The target is a SnoaL-like domain-containing protein from Bacteroidota.

Target sequence: MNITDIATAFSNGAFAATYPYLSDQVVWIVVGEKTYAGKTAVTKQCEQVQIYFESVQTDFKTIQIITEAHKVVISGTAAFSKEGQLISFISACDIYEFNARQQLEKITSYCIPEKGI

Starting minibinder: QYLSEEEMRKLARAIVENLAEDYDDIDAEEILEELEGMNSAELRRAMRALSKEYPFSTLDTMMFNDIMAQ

Modelled complex:
């Protein structure tokens, strides 16, 4: 997987595919909420997020991908539904920074939940 | 209703684990053990009590709202 593929997989909740590419020192910053430091903490949080994703129907849409040097920026949306009803909707912008070995070193996520639909 | 009782309990466990990472006064092992014996109504009551005591992250809020909707 190239760096754009790794970033896209992470943004779309395909977390397990990204684990081989995480630096041991990876940091995931969820802006305004929490920072997860180290590969163990990041993968543990990914598993918690995956629990939610498996409880509902998910529809992830990528709006823009910008790749420059060792950075990938992805803006997009996540729609969560069950039995044909929209439950919640999130707009997100994720910034991925890779080291010289193309390992994911830093993730910065801006997650904006939208009030009802 | 779109979650089974076990799915509700799985989300409740995730909320407790997440809170315990941030709050030292939470005995996660004790609360997680209690959750194993709870039915749907008890799970909703327990999560409502936690939501009044601790701020929830966006993820925890989403899981909480799904539990409460059952």
């Amino acid at each position: 997987m190239n760096i754009t593929d790794i970033a896209t997989a992470f943004s779309n909740g395909a977390f397990a595919a990204t684990y081989p590419y995480l630096s041991d020192q990876v940091v995931w910053i969820v802006v305004g909420e929490k920072t997860y430091a180290g590969k163990t903490a990041v993968t543990k949080q990914c598993e918690q997020v995956q629990i939610y994703f498996e409880s509902v129907q998910t529809d992830f849409k990528t709006i823009q991908i910008i790749t420059e040097a060792h950075k990938v920026v992805i803006s997009g949306t996540a729609a969560f539904s069950k039995e044909g009803q929209l439950i919640s909707f999130i707009s997100a912008c994720d910034i991925y920074e890779f080291n010289a070995r193309q390992q994911l070193e830093k993730i910065t996520s801006y997650c904006i939940p939208e009030k009802g639909i | 209703q779109y979650l089974s009782e076990e799915e509700m309990r799985k989300l409740a466990r995730a909320i407790v684990e997440n809170l315990a990472e941030d709050y030292d006064d939470i005995d996660a092992e004790e609360i997680l053990e209690e959750l194993e014996g709870m039915n749907s109504a008890e799970l909703r009551r327990a999560m409502r009590a936690l939501s009044k005591e601790y701020p929830f992250s966006t993820l925890d809020t989403m899981m909480f709202n799904d539990i409460m909707a059952q």

All structures and changes in binding described here come from computation, not from measurement.

The first candidate makes the replacements S57R/M63F in the binder and is predicted to bind worse. In the starting design, S57 sits in a loop and only grazes the target's E33, while M63, in helix 4, rests against the target's Y52. Both new side chains are bulkier and may crowd the interface, but the modelled complex is too uncertain to show it. The starting design remains the parent, the one the next candidate is built on.

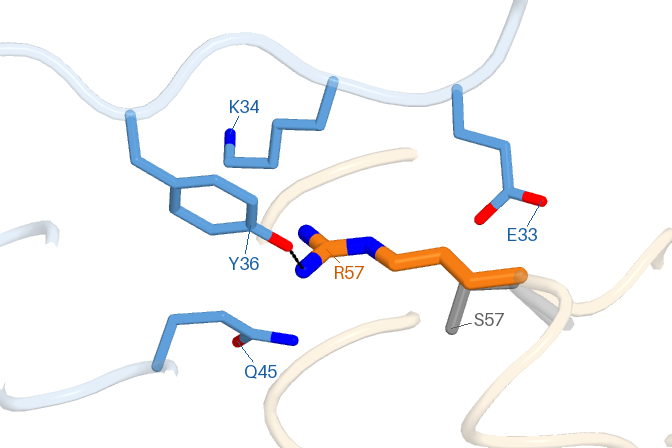
S57R near the target's E33, K34, Y36 and Q45, with the old side chain in gray, the new one in orange and target residues in blue. These views use one predicted model apiece and draw its polar contacts as dashes; only those that persist from model to model count as bonds in the text.

L3I is predicted to weaken binding. The binder's L3 lies in a loop at the fringe of the interface, just brushing the target's S55. Isoleucine branches closer to the backbone, which might disturb that loop, but there is no reliable placement of this binder from which to judge.

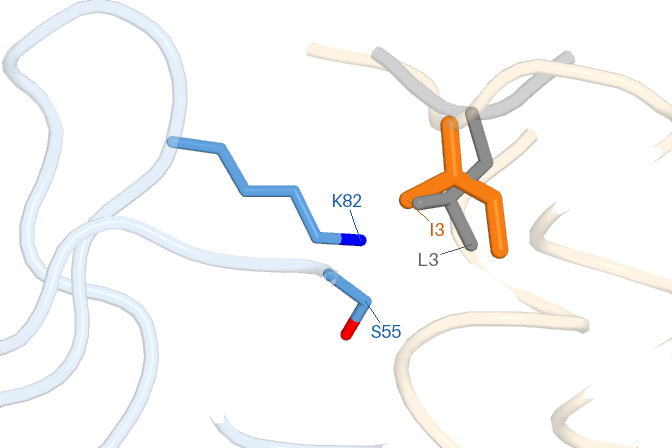
L3I beside the target's S55 and K82.

With L11S, predicted binding is about the same. The leucine, in binder helix 1, lies against the target's I51 and S55, whereas serine makes no lasting contact. Elsewhere, the binder's Y2 lets go of the target's K82 and I87, and its N65 gains a hydrogen bond to the target's S88. The leucine seems dispensable, or its loss is offset. The parent stays.

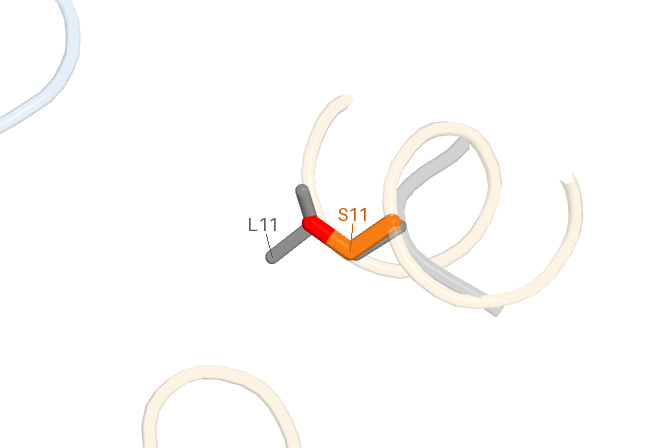
L11S, with the old binder overlaid on the new pose and no target residue near enough to draw.

L3M/N65R is expected to be a stronger binder. The flexible methionine settles against the target's K82, while the binder's Y2 loses its hold on K82 and I87. In helix 4, where N65 has no stable partner, the longer arginine donates a hydrogen bond to the backbone of the target's I117. Either new contact could account for the gain. This candidate becomes the parent.

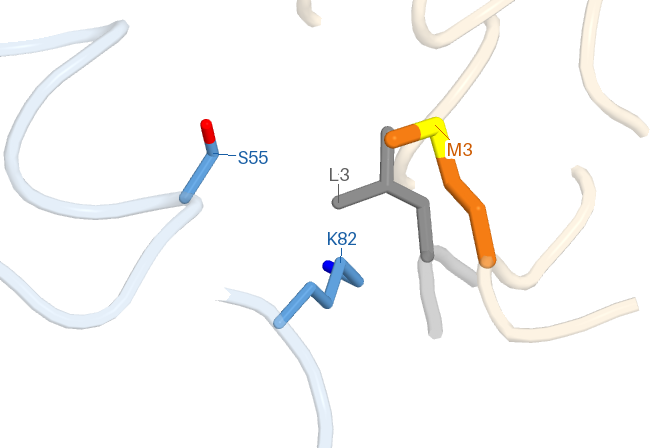
L3M with the target's S55 and K82.

E21F/L59Y is predicted to bind much worse. In the parent, E21 of helix 1 forms a salt bridge with the target's K44, and L59 of helix 4 nestles among the target's Q48, V49 and Y52. Phenylalanine cannot keep the salt bridge, and tyrosine may be too large for the leucine's site. The new arrangement is too doubtful to tell which matters more.

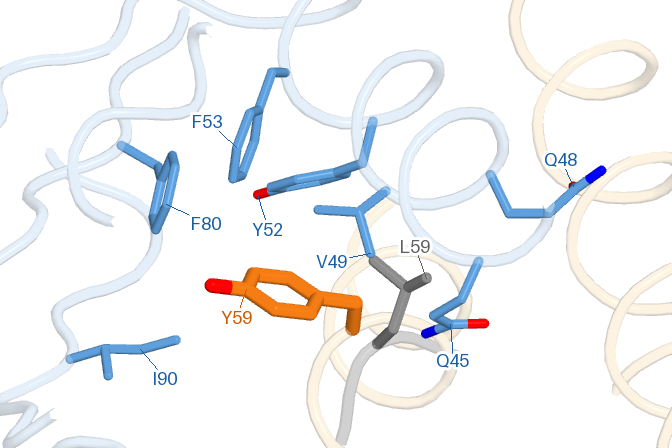
L59Y among target residues including Q48, V49, Y52 and F53.

For L11F/R65Q, predicted binding is far weaker. A rigid ring replaces the leucine beside the target's I51 and S55, and a shorter, neutral side chain replaces the arginine that reaches the target's I117. Crowding and a lost hydrogen bond are both plausible, though the candidate yields no trustworthy complex to inspect.

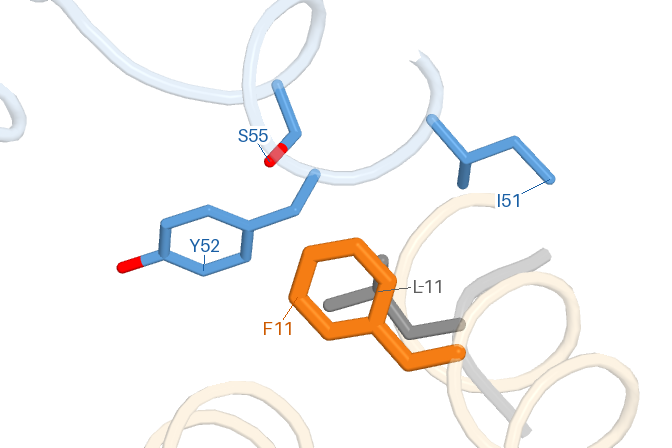
L11F next to the target's I51, Y52 and S55.

E17Q/R65E underperforms in silico. In helix 1, glutamine preserves the hydrogen bond that E17 makes to the target's Q48. Glutamate at binder position 65, however, cannot donate a hydrogen bond to the backbone of I117 and finds no other steady partner. That makes R65E the likelier cause, although E17Q also removes a charge.

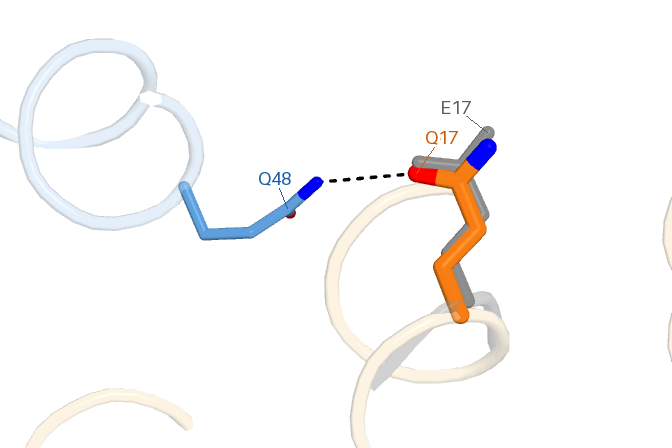
E17Q and the target's Q48.

M63H/R65F is expected to be a much weaker binder. Histidine puts a polar ring where methionine meets the target's Y52, and phenylalanine has no side-chain donor for the backbone of the target's I117. Helix 4 may suffer from either change or both, but how this binder would sit is unresolved.

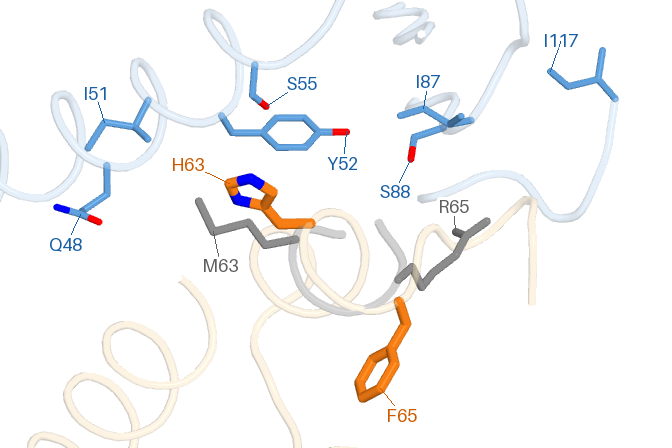
M63H/R65F with target residues including I51, Y52, S88 and I117.

L59N/D66N is predicted to weaken binding sharply. Both of the parent's residues touch the target's Y52, L59 through nonpolar contact and D66 through close contact and a hydrogen bond. Asparagine is a poor stand-in for leucine beside V49 and Y52, so position 59 is a natural suspect. With no dependable model of the complex, that remains a guess.

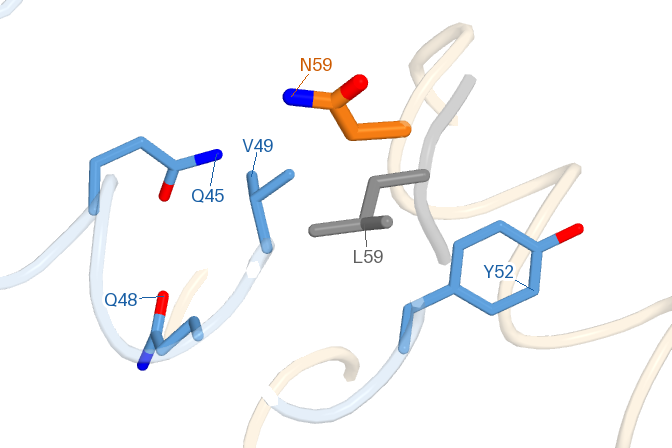
L59N facing the target's Q45, Q48, V49 and Y52.

I31T/E53K outperforms in silico. These positions lie in binder helices 2 and 3, and neither holds a contact with the target before or after. The binder's Y2 returns to the target's K82, but the contacts do little to explain the gain. An indirect effect on the binder's fold or overall charge is possible. Both replacements are carried into the new parent.

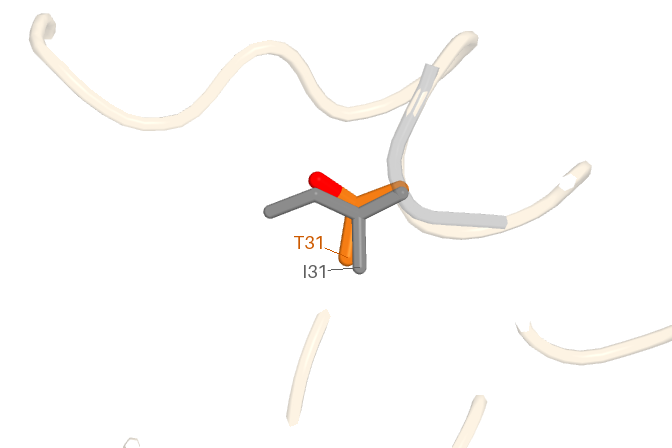
I31T, with no target residue close enough to show.

D66L is predicted to strengthen binding. The aspartate's hydrogen bond to the target's Y52 goes, but leucine keeps touching that ring and also reaches the target's V56 and I87. This hydrophobic patch probably suits a nonpolar side chain better than a charge. Nearby, the binder's M62 now meets the target's S88, and R65 adds a hydrogen bond to the backbone of I87. In helix 1, L11 gains contact with the target's S55. This candidate takes over as the parent.

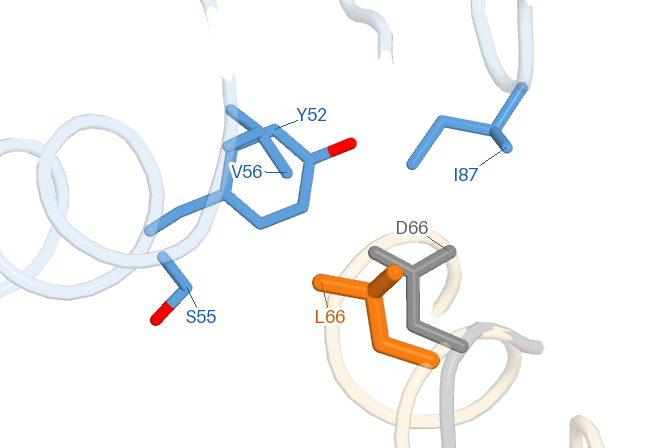
D66L among the target's Y52, S55, V56 and I87.

With E21Q/L59F, predicted binding is weaker. Glutamine trades the salt bridge to the target's K44 for a hydrogen bond to K34. Phenylalanine keeps the target's V49 and Y52, and picks up F53 in place of Q48. The binder also loses the salt bridge from E7 to the target's K82, along with the contacts of L11 with S55 and M63 with I51. The larger ring may shift the binder, though its effect cannot be separated from the lost charge.

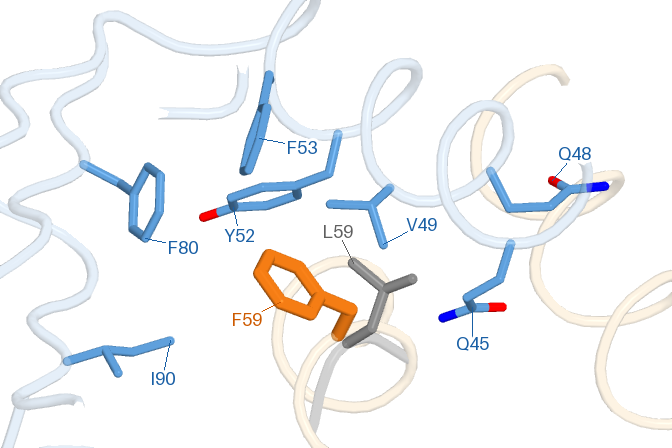
L59F surrounded by target residues including Q48, V49, Y52 and F53.

N18F is expected to be a weaker binder. The parent's N18, in helix 1, lies against the target's Q48. Phenylalanine leans on Q45 instead, and the neighboring binder residue E17 loses its hydrogen bond to Q48. A large nonpolar ring appears to disrupt this polar corner of the interface.

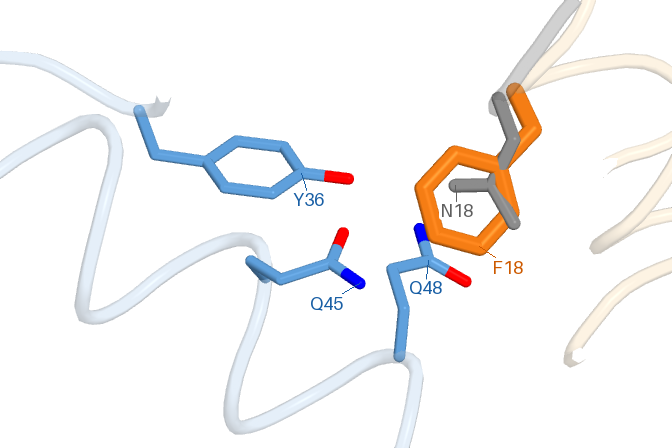
N18F near the target's Y36, Q45 and Q48.

L11Y/T58N is predicted to bind far worse. Locally, both replacements add contacts. Tyrosine spreads across the target's I51, Y52 and S55 and hydrogen-bonds to S55, while asparagine keeps the hydrogen bonds from helix 4 to the target's E33 and also touches P113. Yet the binder's E17 loses Q48, M62 loses I90 and M63 loses I51. Extra bulk may be prying the helices away from the target. That would fit the result with L11F, although neither ring is tested alone.

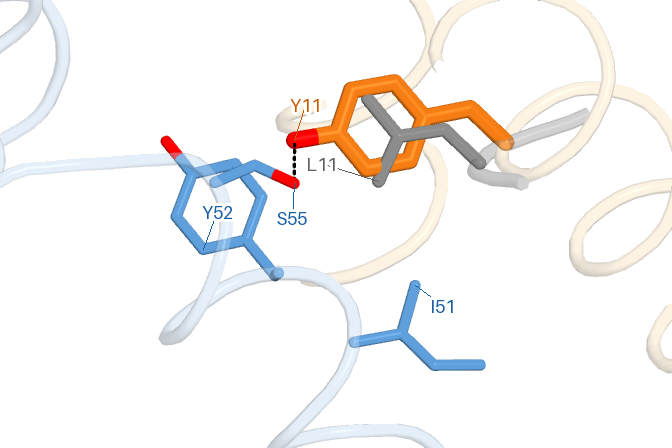
L11Y against the target's I51, Y52 and S55.

K10E is predicted to weaken binding. The lysine in helix 1 lies along the target's I51 and forms a salt bridge with E54. Glutamate still touches I51, but the bridge is gone and like charges are now neighbors, which probably explains the decline. The binder's L11 also slips off the target's S55.

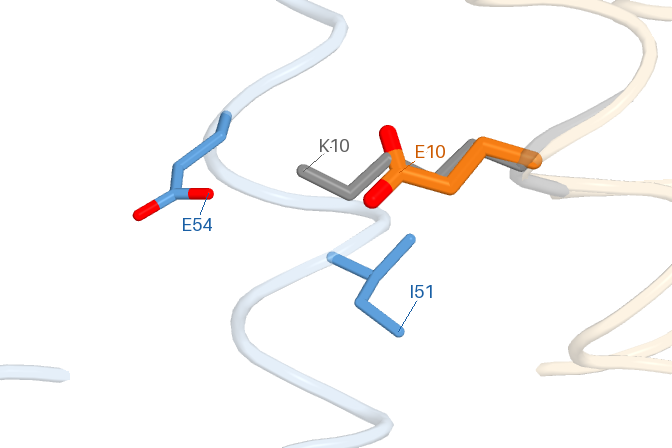
K10E beside the target's I51 and E54.

K10E/D22W underperforms in silico by a wide margin. The losses seen with K10E alone recur. In addition, tryptophan at position 22 of helix 1 still touches the target's K34 but cannot form the aspartate's salt bridge with it. Since the drop is larger than for K10E alone, D22W appears to carry a cost of its own, most likely from losing that charge pair.

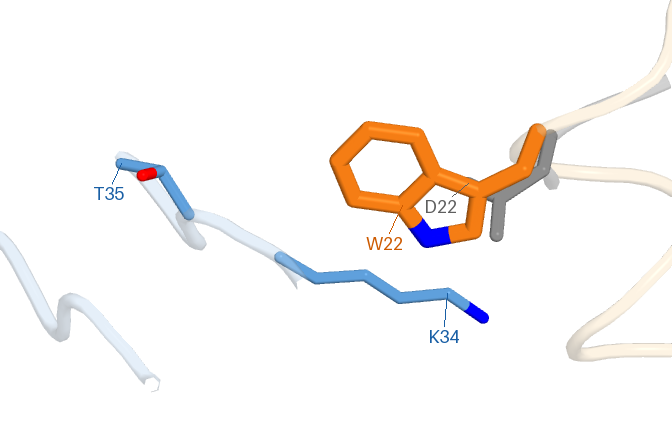
D22W with the target's K34 and T35.

The best design overall is the parent carrying L3M/I31T/E53K/N65R/D66L. It is predicted to bind far better than the starting design, and its interface is modelled with confidence.

Final sequence: QYMSEEEMRKLARAIVENLAEDYDDIDAEETLEELEGMNSAELRRAMRALSKKYPFSTLDTMMFRLIMAQ

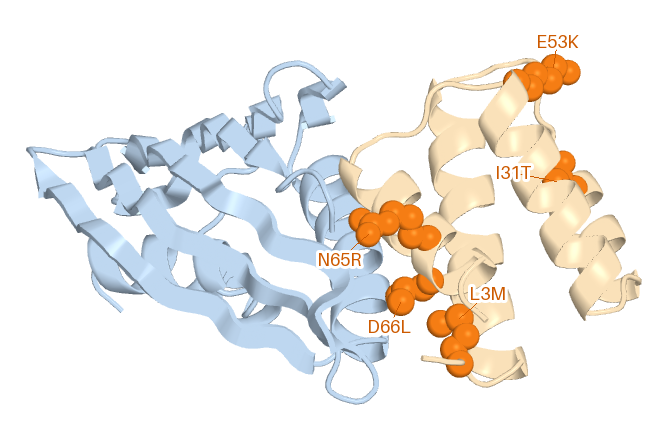
The final complex, with the target in pale blue, the binder in pale orange and the side chains that differ from the start as orange spheres.

Against this target, the predictions favor a binder that covers Y52 and its hydrophobic neighbors with nonpolar, non-aromatic side chains. Binder helix 4 supplies them: L59 against the target's V49 and Y52, M62 against Y52, F80 and I90, M63 against I51 and Y52, and L66 against Y52, V56 and I87. Leucine over aspartate at position 66 is the one gain traced to a single replacement.

Around that patch, the predictions favor matched charges and hydrogen bonds. Binder position 65 suits a long donor such as arginine, which reaches the target's S88 and the backbone of I87 and I117, while the binder's T58 bonds to the target's E33. Helix 1 does best with a positive residue at position 10, facing the target's E54, and presents acidic residues at 7, 21 and 22 to the target's K82, K44 and K34. The binder's polar E17 and N18 meet the target's Q48.

The things to avoid are broken charge pairs, polar replacements for L59 or M63, and aromatic rings at binder positions 11, 18, 22, 59 and 63, though most of these are tested only alongside another replacement. Position 11 tolerates a small side chain, and added local contacts are no guarantee of stronger predicted binding when others are lost across the interface.